# A minibinder against 8-oxo-dGTP diphosphatase

Target, 8-oxo-dGTP diphosphatase from Pseudomonadota: MSRSSPANVAVAVIVNSSNEVLISYRMADAHQGNKWEFPGGKVEESEGIAAALRREIQEELGLEVLKSEPFIGISHYYHDKWVFLDVWKVTDYRGNAEGREGQEIEWRPISKLKARDFPAANIEIIEKLQSM

Starting binder, 64 residues: MREREIILEILREVLKAIRSGSLDEILIIKMPVDGREIYVVIPPEDAERLIEEYRPEFEEVLRE

Folding the sequences together gives this model.
Amino acid sequence: MSRSSPANVAVAVIVNSSNEVLISYRMADAHQGNKWEFPGGKVEESEGIAAALRREIQEELGLEVLKSEPFIGISHYYHDKWVFLDVWKVTDYRGNAEGREGQEIEWRPISKLKARDFPAANIEIIEKLQSM
Amino acid sequence: MREREIILEILREVLKAIRSGSLDEILIIKMPVDGREIYVVIPPEDAERLIEEYRPEFEEVLRE
């Protein structure tokens, strides 16, 4: 860990009133482009986790995050570096989600999530969602 | 907790996985860090690189 600073990534678990979670899919352009993912992005220098979450979700989806809470922390060793996924559950938001960066988005029932459709780092997110 | 102590604990779990023959599966380690439960995820394709990055620490764990 001291050999390189871990990258911090804000990750949002956005759940609607129908118990569906918002996920996205990027065809062709991502190295993991055959996998679904939860919305999020890198926490910028001098940026707090709450600000990063609000900024990324607004940029990617056009949603205004109104309330969120910590959900799970995942430290992932990948390509010789540590990445920390700081996952927050969005408990209140405003707006209608849209894929503003060309990604496909989908509301998926939590009960229909399949870990094999997501990167390995996300397994524990799915496990926790499905244990609620 | 010191970063070194965290790395040693991770490597102890990697060694256990080697000895039990389970290193060909994703390794998920639940551990407390700064009062929070954190999940450490190491895919099988990254485990050898992790060992090499922390070779001195891994050698220390082997001697335990």

The site centred on target strand 71–78, which paired with the binder's second strand. Target Y77, D80, W82 and the N-terminus faced the binder's helices, while target A120 and E124 met its first strand and adjoining loop. All structures and binding effects here were computed, and only experiments could confirm them.

Each mutant was built on the running best, initially the starting binder, and only improvements were carried forward. Swaps name binder residues, and their contact partners belong to the target.

## The flanks of the paired strands

I26F+I28H+Y54L changed I26, which rested on target A120, I28, which lay against E124, and Y54, which touched R3 and hydrogen-bonded to W82. The modelled interaction weakened. F26 kept A120, and H28 met I123 and bonded to E124, but L54 had no lasting partner, making the lost tyrosine a plausible cause.

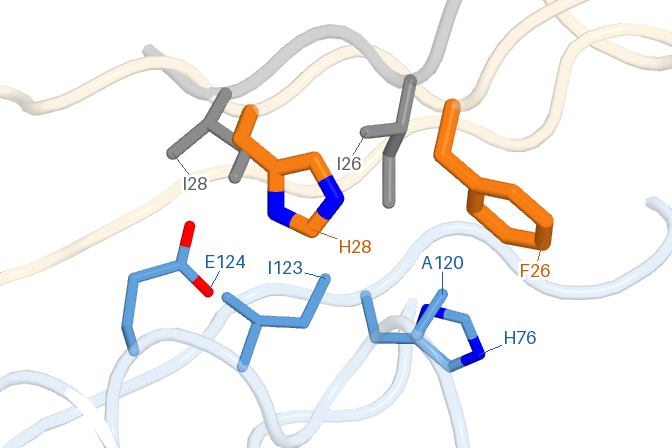
I28H and I26F are shown (old side chains gray, new orange) near target A120, I123 and E124 (blue). Dashes in these pictures mark polar contacts in a single prediction; only those that persist from model to model count as bonds in the text.

I7V+D46N+Y54W altered Y54 alongside I7, which touched target M1 and W82, and D46, which touched Y77 and bonded to the H79 backbone. The predicted interaction was weaker. N46 held Y77 and bonded to its backbone, but V7 only grazed M1 and W54 disengaged, suggesting a poorer hold around W82.

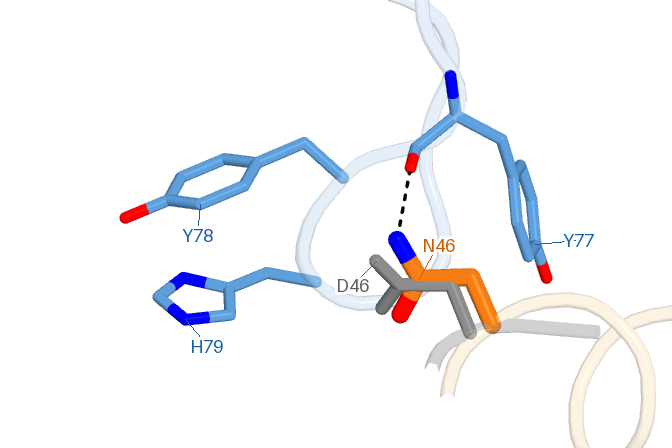
D46N is shown with target Y77 and H79.

E3Q+V40A replaced E3 in the first helix, which brushed target M1 and S2, and strand residue V40, which leaned on W82. This weakened the modelled interaction. Q3 had no stable contact and A40 merely skimmed S75; alanine was probably too short to reach W82.

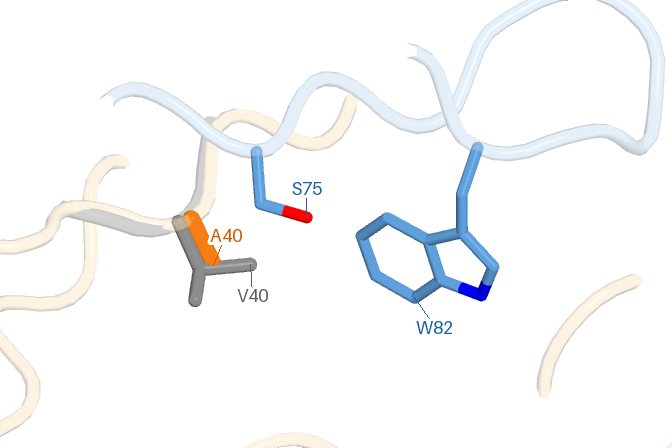
V40A appears beside target S75 and W82.

E3D+I28V shortened both E3, near the target's N-terminus, and I28, against E124. Predicted strength was essentially unchanged. D3 brushed M1 and V28 still reached E124, so a smaller hydrophobic side chain apparently sufficed there.

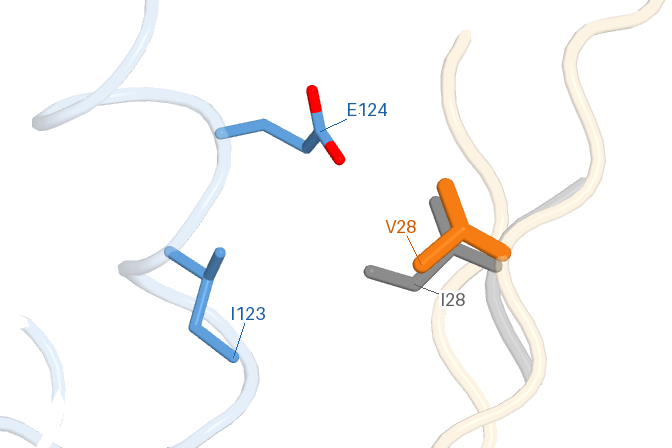
I28V is drawn with target I123 and E124.

## Around target W82 and the N-terminus

I28L+Y54R swapped the isoleucine facing target E124 and the tyrosine contacting R3 and W82. The modelled interaction became much weaker. The binder could not be placed reliably, leaving no contacts to explain why.

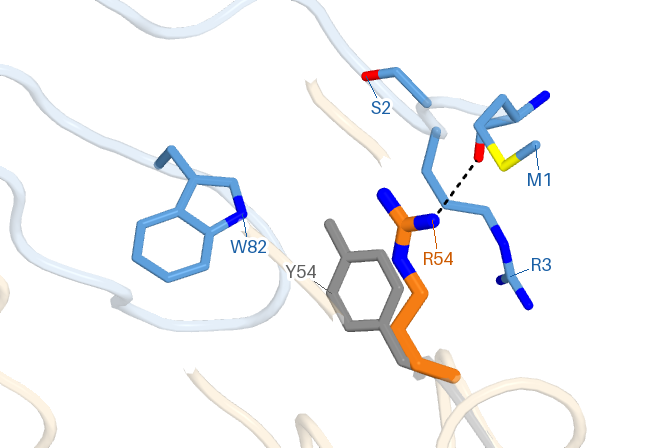
Y54R is shown with target R3 and W82.

E37Q+Y54H changed that tyrosine and loop residue E37, which grazed target G73. A weaker interaction was predicted. Q37 still grazed G73, H54 only brushed S2, and binder E57 lost its salt bridge to R3. The shorter histidine may have been unable to reach W82.

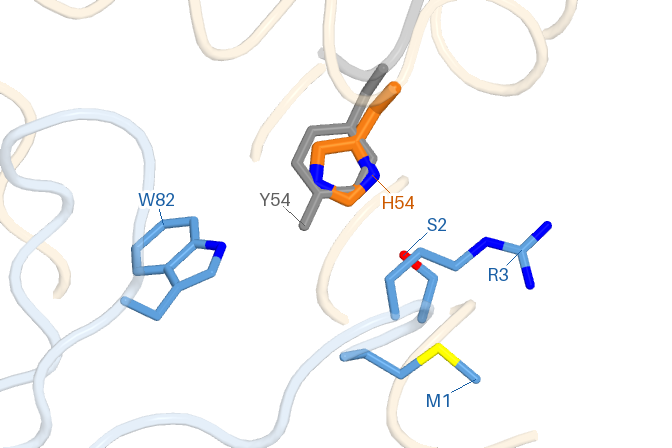
Y54H appears near target S2, R3 and W82.

I10P+D46Y+E53D replaced helical residues: I10 against target W82, D46 against Y77 and H79, and E53, which touched R3 and hydrogen-bonded to Y77. The computed interaction weakened. P10 lost contact, Y46 moved to Y78, and D53 kept the Y77 bond while adding a backbone bond to R3. Binder V41 lost its backbone pairing with Y77, which may have mattered, as may proline's tendency to disrupt helices.

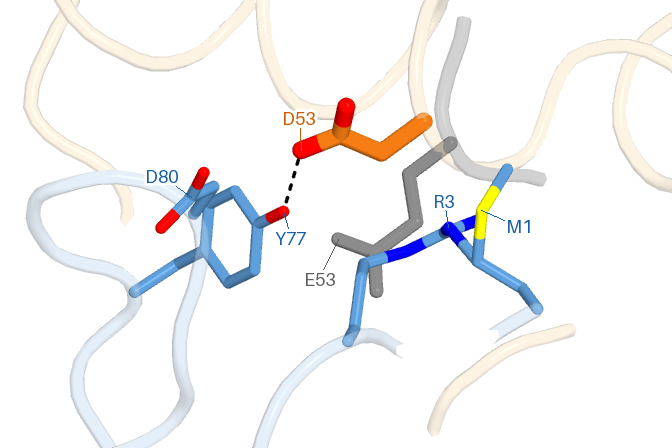
E53D is drawn with target R3, Y77 and D80.

V33I+E53Q changed V33, a loop residue without a regular partner, and E53, beside target R3 and Y77. The modelled interaction strengthened, and this mutant became the running best. I33 brushed M1, while Q53 kept both packing and hydrogen bonding with Y77 and made a backbone bond to R3. Removing a negative charge near target D80 perhaps helped, though neither swap was tested alone.

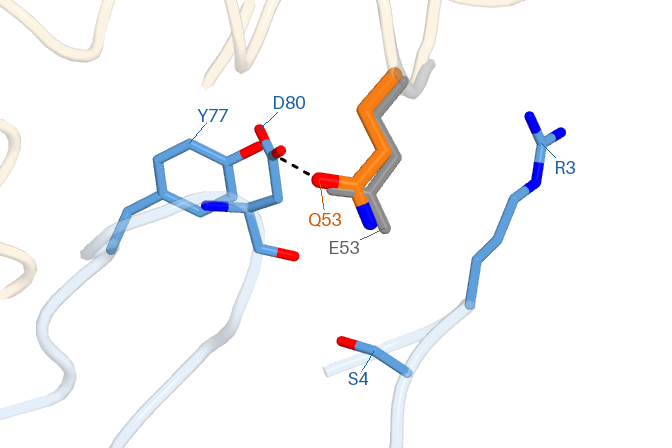
E53Q is shown with target R3, Y77 and D80.

E3D+Y54K altered E3, now touching target M1 and bonded to the S2 backbone, and Y54, now against S2 and still bonded to W82. The interaction came out weaker in the model. Neither new residue held a contact, and lysine's charge may have been unwelcome near target R3.

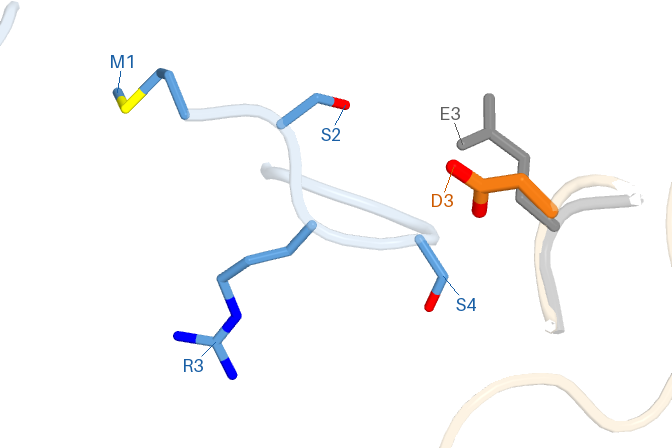
E3D appears beside target M1, S2 and R3.

## The target helix and the loops beside the sheet

I28R+Y39K replaced I28, against target E124, and Y39, which touched I72 and E124 and paired its backbone with G73 and S75. The modelled interaction held about level. R28 met I123 and formed salt bridges with E124 and E127, while K39 preserved the tyrosine's contacts. Exposed salt bridges often barely repay the cost of displacing water, which could explain the tie.

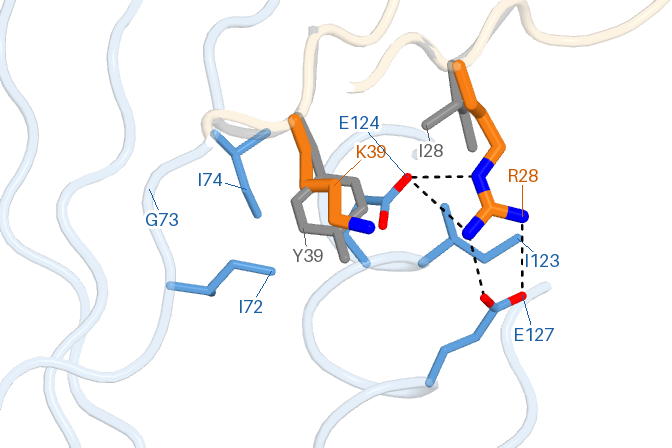
Y39K and I28R are drawn with target I72, E124 and E127.

R49K+Y54F changed the arginine salt-bridged to target D80 and the tyrosine bonded to W82. The predicted interaction lost strength. K49 only skimmed Y77 and D80, as F54 did R3 and W82. Arginine's reach and tyrosine's hydroxyl may both have mattered.

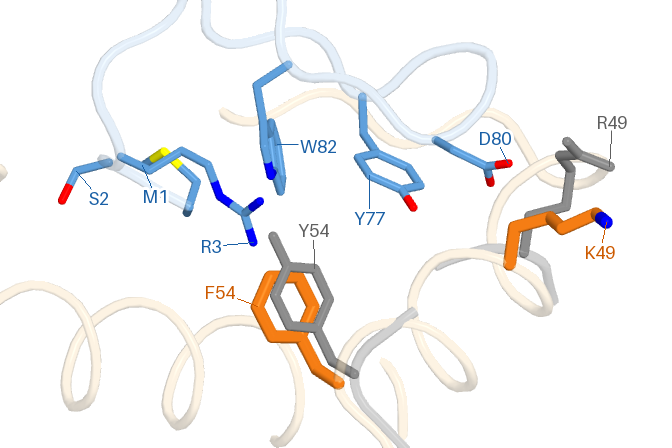
Y54F and R49K are shown near target Y77, D80 and W82.

E3Q+P56R swapped E3, on target M1 and S2, and P56 in the third helix, which grazed R3. Little changed in modelled strength. Q3 retained M1, R56 found no partner, and binder E57 lost its bridge to R3, suggesting that this bridge was dispensable.

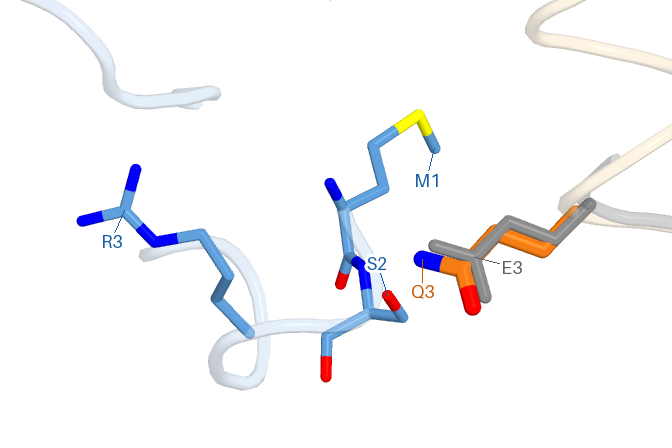
E3Q appears with target M1, S2 and R3.

R36I+Y39Q replaced the loop arginine salt-bridged to target D86 and the tyrosine over I72 and E124. The computed interaction weakened sharply. No trustworthy arrangement emerged, so blaming the loss of the D86 bridge remained a guess.

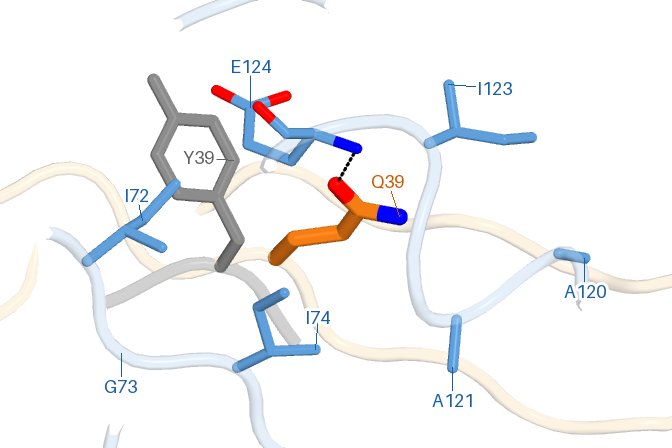
Y39Q is drawn with target I72, G73 and E124.

E13Q+P43E changed E13, which lacked a regular partner, and P43, which rested on target H76 just beyond the paired strand. A stronger modelled interaction made this the running best. Q13 stayed unengaged, whereas E43 hydrogen-bonded to H76 and touched A120. A carboxylate accepting a bond from histidine offered a likely explanation, although the swaps were not separated.

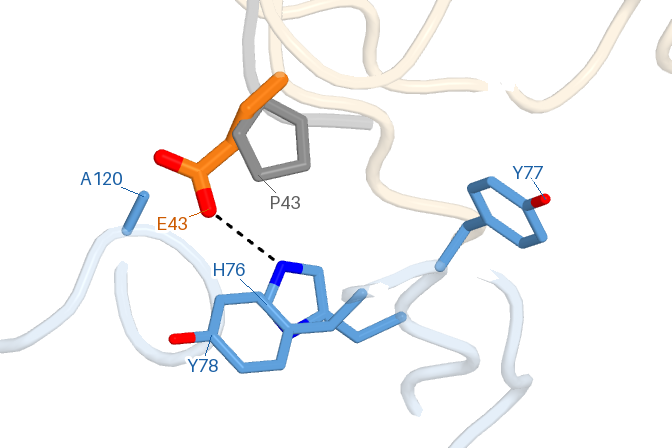
P43E is shown beside target H76 and A120.

## The strand pair and the binder behind it

Y39H+Y54K replaced the tyrosine over target I72 and E124 and the one bonded to W82. The predicted interaction grew weaker. H39 kept its contacts and added a bond to E124, but K54 disengaged and binder E43 lost its bond to H76. Earlier mutants made position 54 the likelier cause.

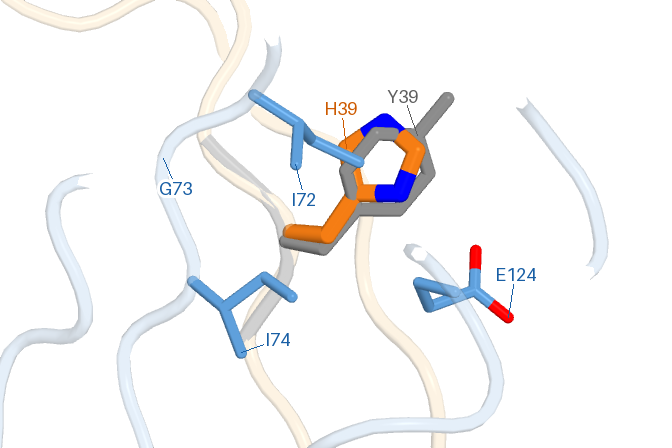
Y39H appears near target I72, G73 and E124.

I7F+I38Y enlarged I7, on target W82, and I38, on G73 and F84. Modelled strength fell. F7 shifted to M1, while Y38 kept its partners and bonded to S75. The contacts gave no clear explanation, though the rings may have been too bulky.

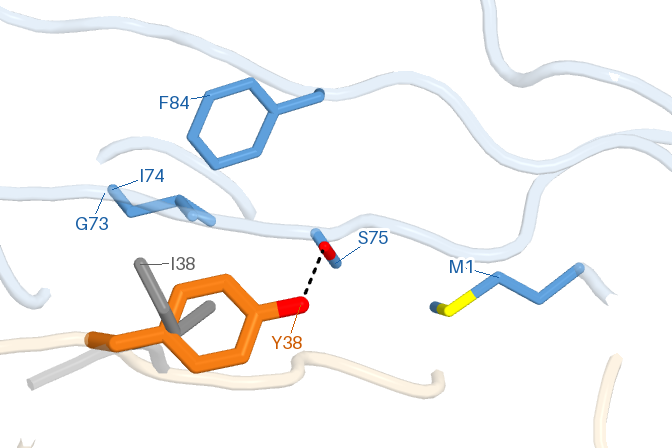
I38Y is drawn with target G73, S75 and F84.

V41F+D46L+R49Y altered V41, which paired with target S75 and Y77 and touched H76 and A121, along with D46 on Y77 and R49 bridged to D80. The modelled interaction was far weaker. With no dependable placement of the binder, crowding at 41 and loss of the salt bridge were only possibilities.

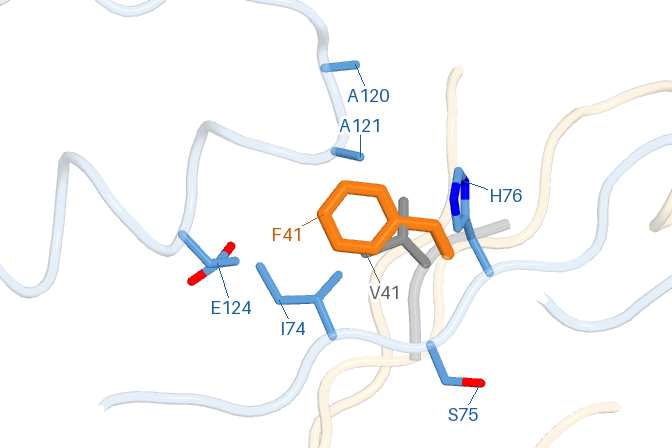
V41F is shown with target S75, H76 and A121.

K30P+I33V+A47V changed strand, loop and helix positions with no lasting target contact, restoring the original valine at 33. The predicted interaction got stronger, and this became the running best. The new residues also stayed off the target, but binder E37 gained backbone pairing with G73 and a salt bridge to K128, and V41 regained I74. An indirect effect on the binder's shape seemed plausible.

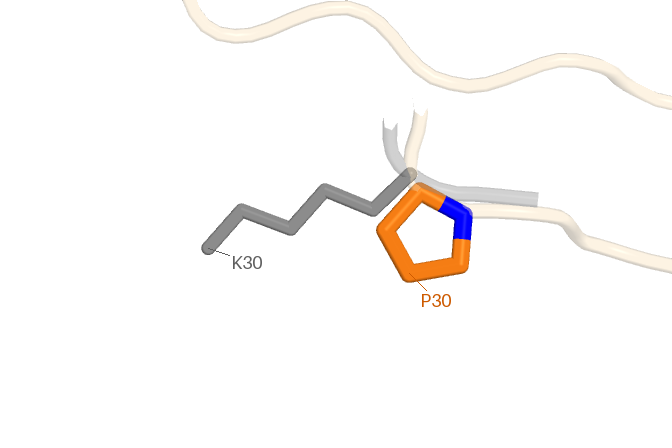
K30P is shown with no target residue near enough to draw.

E3D+I38E+Y39L changed E3 on target M1 and S2, I38 on G73 and F84, and Y39 on I72 and E124. The computed interaction weakened. D3 let go, while E38 and L39 kept their partners. Placing a charge against hydrophobic F84 was probably costly.

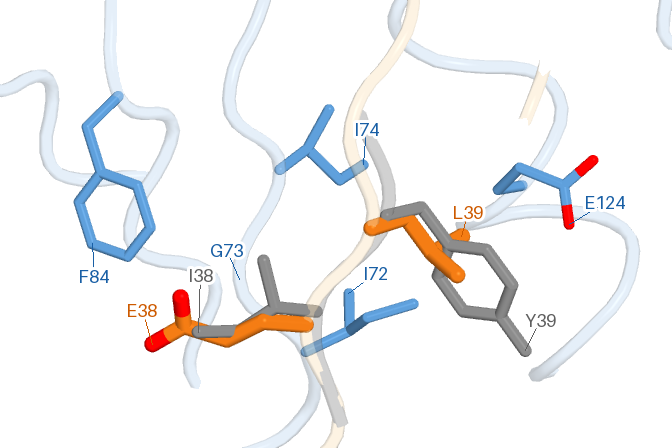
Y39L and I38E appear with target I72, G73, F84 and E124.

## The whole interface

The overall best carried E13Q+K30P+P43E+A47V+E53Q, and its modelled interaction was far stronger than the starting binder's, with a confidently predicted interface.

Final binder: MREREIILEILRQVLKAIRSGSLDEILIIPMPVDGREIYVVIEPEDVERLIEQYRPEFEEVLRE

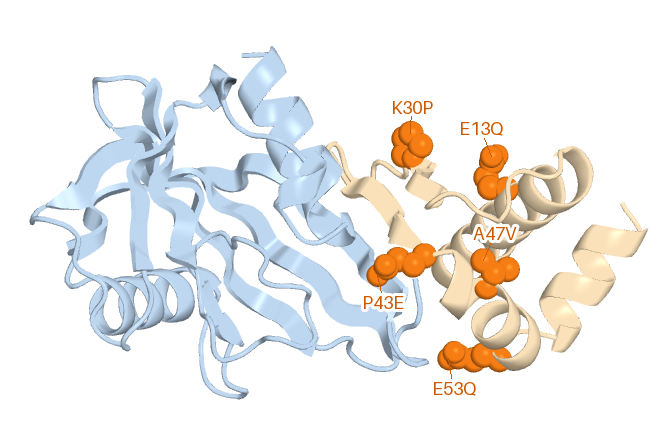
The final complex shows the target in pale blue and the binder in pale orange, with changed side chains as orange spheres.

The predictions favored a binder strand, residues 37–41, paired with target G73, S75 and Y77, with compact hydrophobic side chains at 38, 40 and 41. Target W82 was best served by binder I10, V40 and L50, plus a hydrogen bond from Y54. Around this core, they favored arginines at 36 and 49 for target D86 and D80, glutamates at 37 and 43 for K128 and H76, and glutamine at 53 for Y77. Binder positions 3, 28 and 39 tolerated some variety.

Because swaps always came in groups, the cautions remained inferences. Every mutant that replaced Y54 was predicted to be weaker, and the predictions also argued against shrinking V40, putting charge or bulk at 38, enlarging V41, inserting proline at 10, or giving up either salt-bridging arginine.